User: The target is an ABM domain-containing protein from Ilumatobacter: MTLMLAHEDYVQRGRRNYGQIMLIVAGSIITESGGREPFFNAVQPMVSATREEPGCHEYAFTPDPTDDNRVLLYELWEDQAALDRHFSSAHMADWQEKRKCLAIARASIKKYTISSVADLG
The starting binder is an antibody Fv: VH: QVQLVQSGAEVKKPGSSVKVSCKASGGTSSDYTISWVRQAPGQGLEWMGGIILYFGIANYAQKFQGRVTITADESTSTAYMELSSLRSEDTAVYYCAREGQDPDGSEYFDVWGQGTMVTVSS VL: QSVLTQPPSVSGAPGQRVTISCTGGNSNIVSDEGFHWYQQLPGAAPKLLIYGNDERASGVPDRFSGSQSGTSASLAITGLQADDEADYYCQSDDDKTASHFFGGGTQLTVL
Where do they meet?

Reply: Heavy CDR-H2 lies against target strands and helices, with heavy Y54, F55 and I57 on largely hydrophobic surfaces. Acidic binder residues pair with target K110 and K111. Numbering is sequential along each chain, not a standard antibody scheme. Every structure and binding effect here is a computational prediction, with no experimental measurement behind it.

User: Is heavy N59M an improvement over the starting design?

Reply: No, it is a large predicted step backward. In CDR-H2, heavy N59 rests against target R106 and hydrogen-bonds to the backbone of A107. Methionine cannot supply that bond, which may be why the variant has no reliable pose. The starting design remains the incumbent.

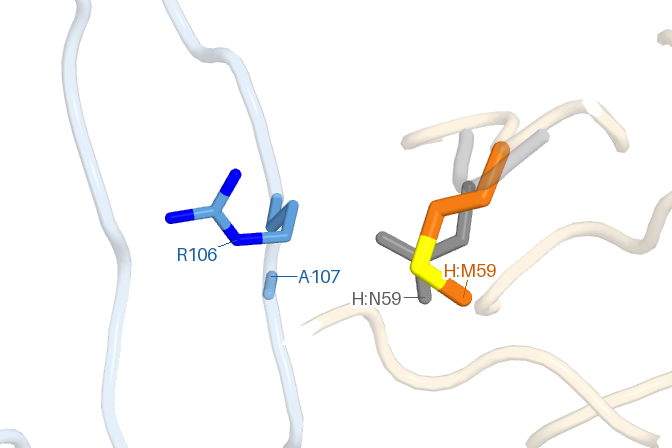
Heavy N59M near target R106 and A107, with the old side chain gray, the new one orange and target residues blue. Throughout, dashed lines are the polar contacts of just the one model drawn; the text follows the consensus of the predictions, so the two can differ.

User: Is heavy S30R a stronger binder, a weaker one, or no change?

Reply: A stronger binder by prediction, and the new incumbent. Both serine and arginine at this CDR-H1 position touch target F87, while heavy F55 gains contact with target W95. Arginine's long side chain may suit the aromatic ring better, though the contacts do not establish that.

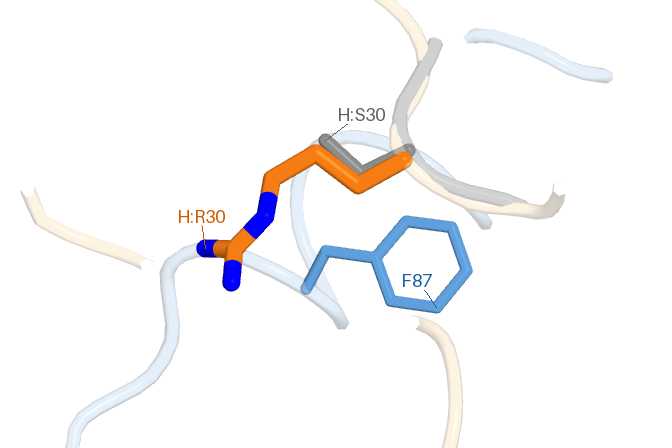
Heavy S30R beside target F87.

User: How does heavy I57L with heavy E107D rank against the incumbent?

Reply: Below it in predicted binding, so neither is kept. Leucine retains target I104 and A107 but trades I29 for R99. In CDR-H3, the shorter aspartate preserves the salt bridge to target K110. The lost hydrophobic contact is a plausible cause, but neither substitution is isolated.

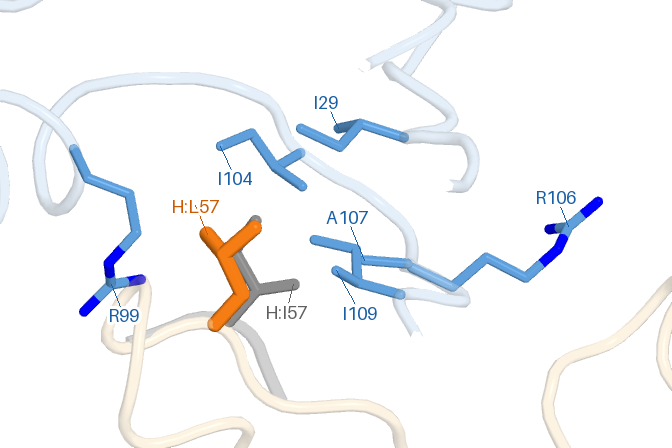
Heavy I57L among target I29, R99, I104, R106, A107 and I109.

User: Does heavy I52P with heavy G56T improve on the incumbent?

Reply: No, the pair is a predicted step backward and is dropped. Proline loses isoleucine's contact with target A107, and threonine only grazes R99, where glycine makes a backbone hydrogen bond. Heavy F55 shifts from target F61 and L73 toward I29, R99 and I104. Both substitutions restrict the backbone, so they may reshape CDR-H2.

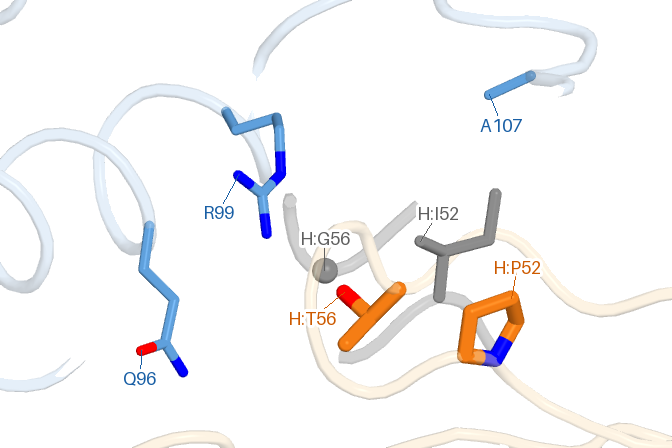
Heavy G56T and I52P with target Q96, R99 and A107.

User: Stronger, weaker or unchanged for heavy F55L with light G34S?

Reply: Stronger, as modelled, and both enter the incumbent. Leucine keeps target F61, W95 and I109, gives up L73, and makes a backbone hydrogen bond to W95 in place of R99. Light position 34, in CDR-L1, has no lasting target contact either way. Heavy G105 gains a backbone bond to target K110 as light E33 loses its salt bridge there. Leucine may fit the hydrophobic pocket more comfortably, but the credit belongs to the pair.

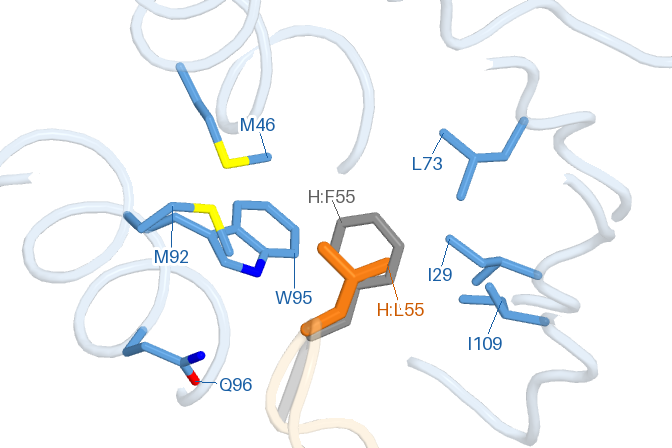
Heavy F55L amid target I29, M46, L73, M92, W95, Q96 and I109.

User: Where do heavy R30Y, N59I and E107I together rank?

Reply: Far below the incumbent in predicted binding, so all are discarded. Tyrosine keeps target F87, adds L83 and hydrogen-bonds to Q80 and D84, while heavy S29 and D31 lose their bonds to those partners. Heavy I59 still touches target R106 but lacks the bond to A107, and heavy I107 forfeits the K110 salt bridge. Losing these polar anchors plausibly outweighs any gain.

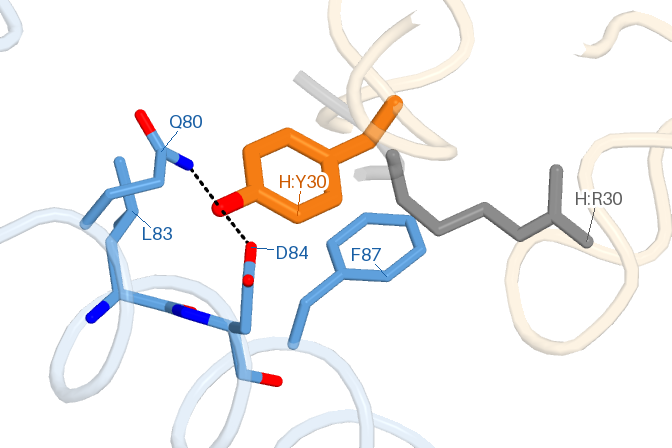
Heavy R30Y with target Q80, L83, D84 and F87.

User: Is light E33G an improvement?

Reply: No, it is predicted to be on par, and the incumbent stays. By now this glutamate has no steady target contact, and glycine has none either, so there seems little to lose. CDR-H3 adjusts, gaining contacts with target T113 and K110 while giving up the heavy G105 backbone bond.

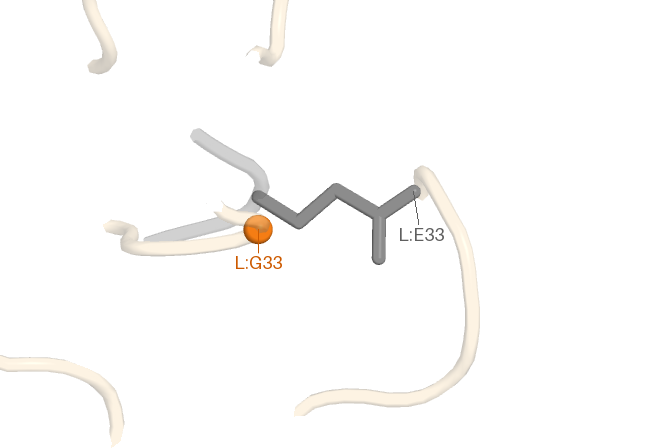
Light E33G, with no target residue near enough to be drawn.

User: How would you sort heavy A58V, P103N and D110E together: stronger, weaker or no change?

Reply: Stronger in the predictions, and all three are carried forward. In CDR-H2, alanine brushes target A105, and valine brushes R106 as well. The other two positions, in CDR-H3, make no persistent target contact before or after. Heavy Q101 gains a hydrogen bond to the backbone of target K111, so the benefit may come indirectly through loop shape.

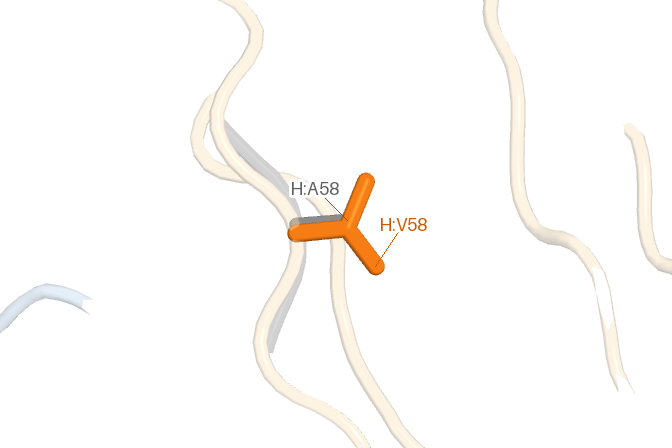
Heavy A58V, with no target residue within drawing range.

User: How should heavy Y54R be ranked?

Reply: Below the incumbent for computed binding, so tyrosine stays. Its ring nestles among target V25, L83, H86 and M92, and it hydrogen-bonds to E75. Arginine forms a salt bridge with E75, touches F87 and makes a backbone bond to Q96, but loses the ring's packing. Charge pairing apparently cannot replace filling this pocket.

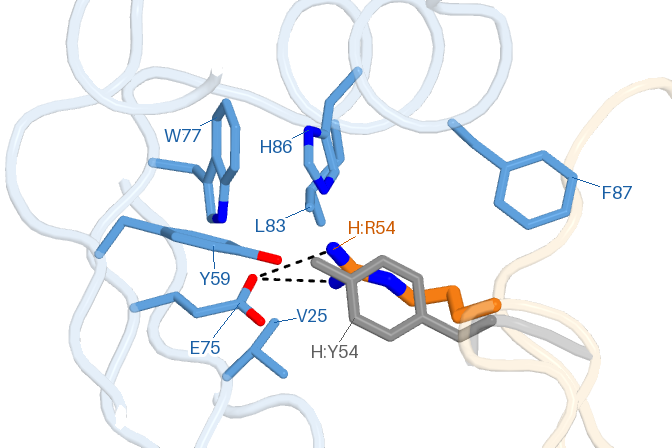
Heavy Y54R among target V25, Y59, E75, W77, L83, H86 and F87.

User: Are heavy R30T, heavy L55V and light D95N together an improvement?

Reply: No, they are a predicted step backward, and none is kept. Threonine still touches target F87. The shorter valine keeps target I109 and the backbone bond to R99, which leucine also makes in this incumbent, but loses W95. In CDR-L3, neutral asparagine gives up the salt bridge to target K110. Either loss could contribute.

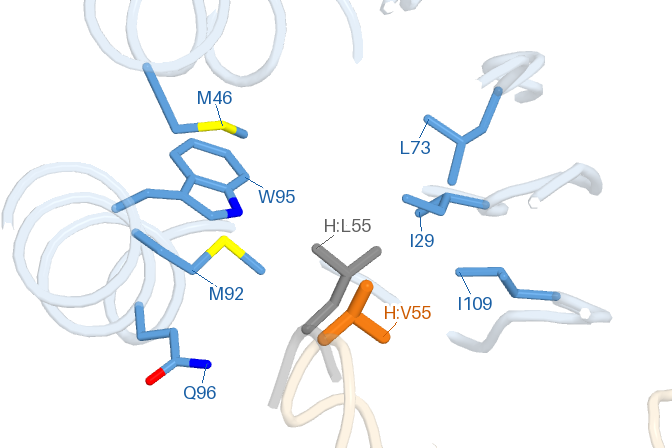
Heavy L55V with target I29, M46, L73, M92, W95, Q96 and I109.

User: Is heavy R30Y alone stronger, weaker or unchanged?

Reply: No change is predicted, so arginine stays. Both residues lie against target F87, suggesting that a positive charge is unnecessary. This also points to heavy N59I or E107I as the trouble in the earlier triple variant, although the incumbent has changed since.

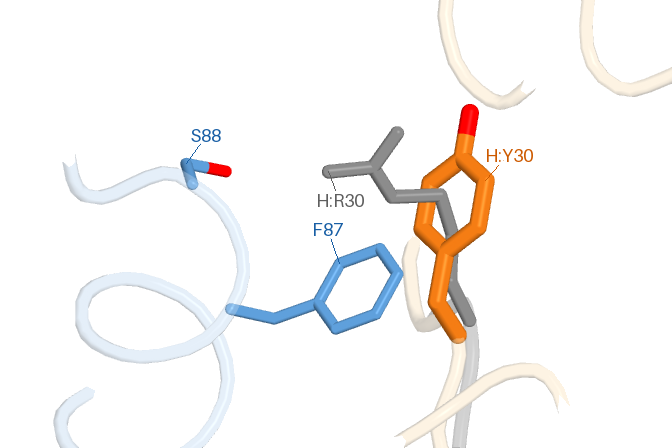
Heavy R30Y near target F87 and S88.

User: Where does heavy N59D with heavy G105H and light D95L rank?

Reply: Far below the incumbent in predicted binding, and it is set aside. Its pose is too uncertain to read new contacts. Aspartate lacks the amide donor that heavy N59 can offer target A107, histidine adds bulk where heavy G105 bonds to target K110, and leucine cannot keep light D95's salt bridge. Their separate effects are unknown.

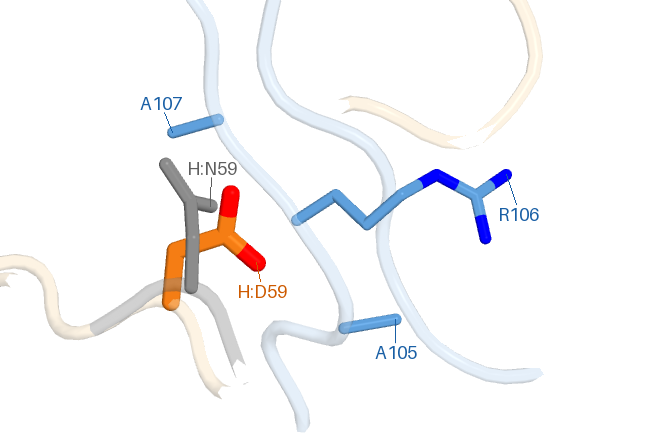
Heavy N59D beside target A105, R106 and A107.

User: Is heavy T28I with heavy I57N an improvement?

Reply: No, it is a large predicted step backward, and the incumbent holds. No dependable pose emerges. Heavy T28, in CDR-H1, only skims target D84, whereas heavy I57 sits against target I29, I104 and A107. Placing a polar amide on that hydrophobic patch is the likelier cause, though it is not isolated.

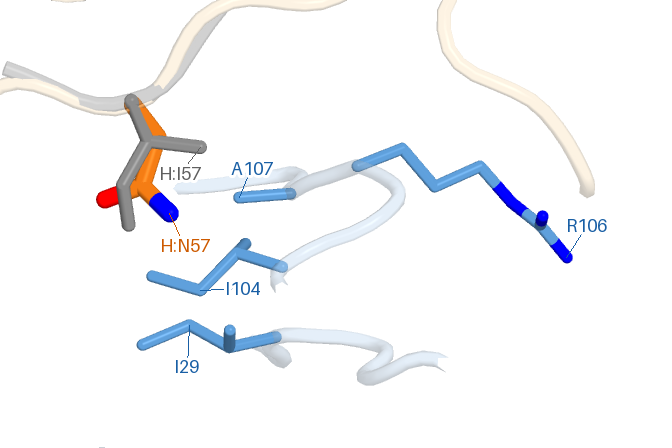
Heavy I57N, laid onto the earlier design's pose, with target I29, I104, R106 and A107.

User: Stronger, weaker or no change for heavy L55W with light T97A?

Reply: Weaker by prediction, so both are left out. Tryptophan adds target M46 and F61 and keeps W95 and I109, but loses the backbone bond to W95. In CDR-L3, threonine and alanine alike only graze target R106. The bulky ring may disturb the loop's seating despite reaching more residues.

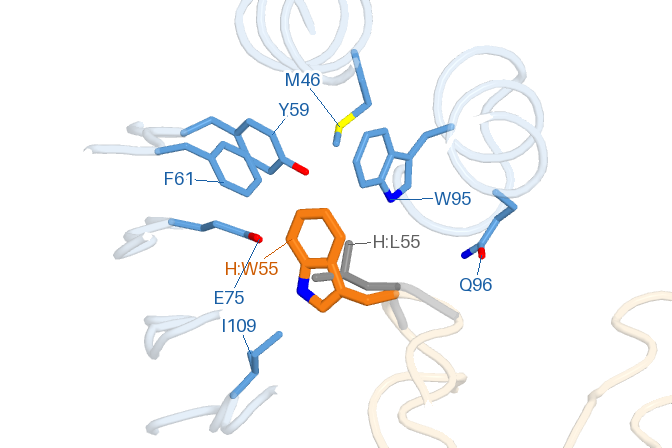
Heavy L55W among target M46, Y59, F61, E75, W95, Q96 and I109.

User: Which design comes out best overall?

Reply: The one carrying heavy S30R, F55L, A58V, P103N and D110E with light G34S. It has a confidently modelled interface and is predicted to bind far better than the start: VH: QVQLVQSGAEVKKPGSSVKVSCKASGGTSRDYTISWVRQAPGQGLEWMGGIILYLGIVNYAQKFQGRVTITADESTSTAYMELSSLRSEDTAVYYCAREGQDNDGSEYFEVWGQGTMVTVSS VL: QSVLTQPPSVSGAPGQRVTISCTGGNSNIVSDESFHWYQQLPGAAPKLLIYGNDERASGVPDRFSGSQSGTSASLAITGLQADDEADYYCQSDDDKTASHFFGGGTQLTVL

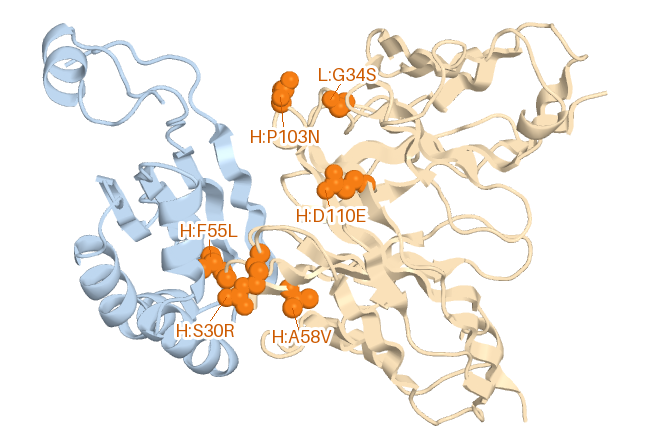
The final complex, with the target pale blue, the binder pale orange and side chains that differ from the start as orange spheres.

User: What does this target want from a binder?

Reply: The predictions favor an interface centered on CDR-H2. Tyrosine at heavy 54 fills the pocket by target E75, leucine at heavy 55 meets W95 and I109, isoleucine at heavy 57 covers I29 and I104, and asparagine at heavy 59 bonds to the A107 backbone. Heavy I52 and G56 appear to support that arrangement. Around it, they favor arginine or tyrosine at heavy 30 against target F87, and keeping acids at heavy 107 and light 95 for K110 and at heavy 31 for K111.

They disfavor replacing heavy N59 or putting arginine at heavy 54. With less certainty, since these changes come in combinations, they also disfavor a polar residue at heavy 57, valine or tryptophan at heavy 55, a more constrained CDR-H2 backbone, and removing the charges that face target K110.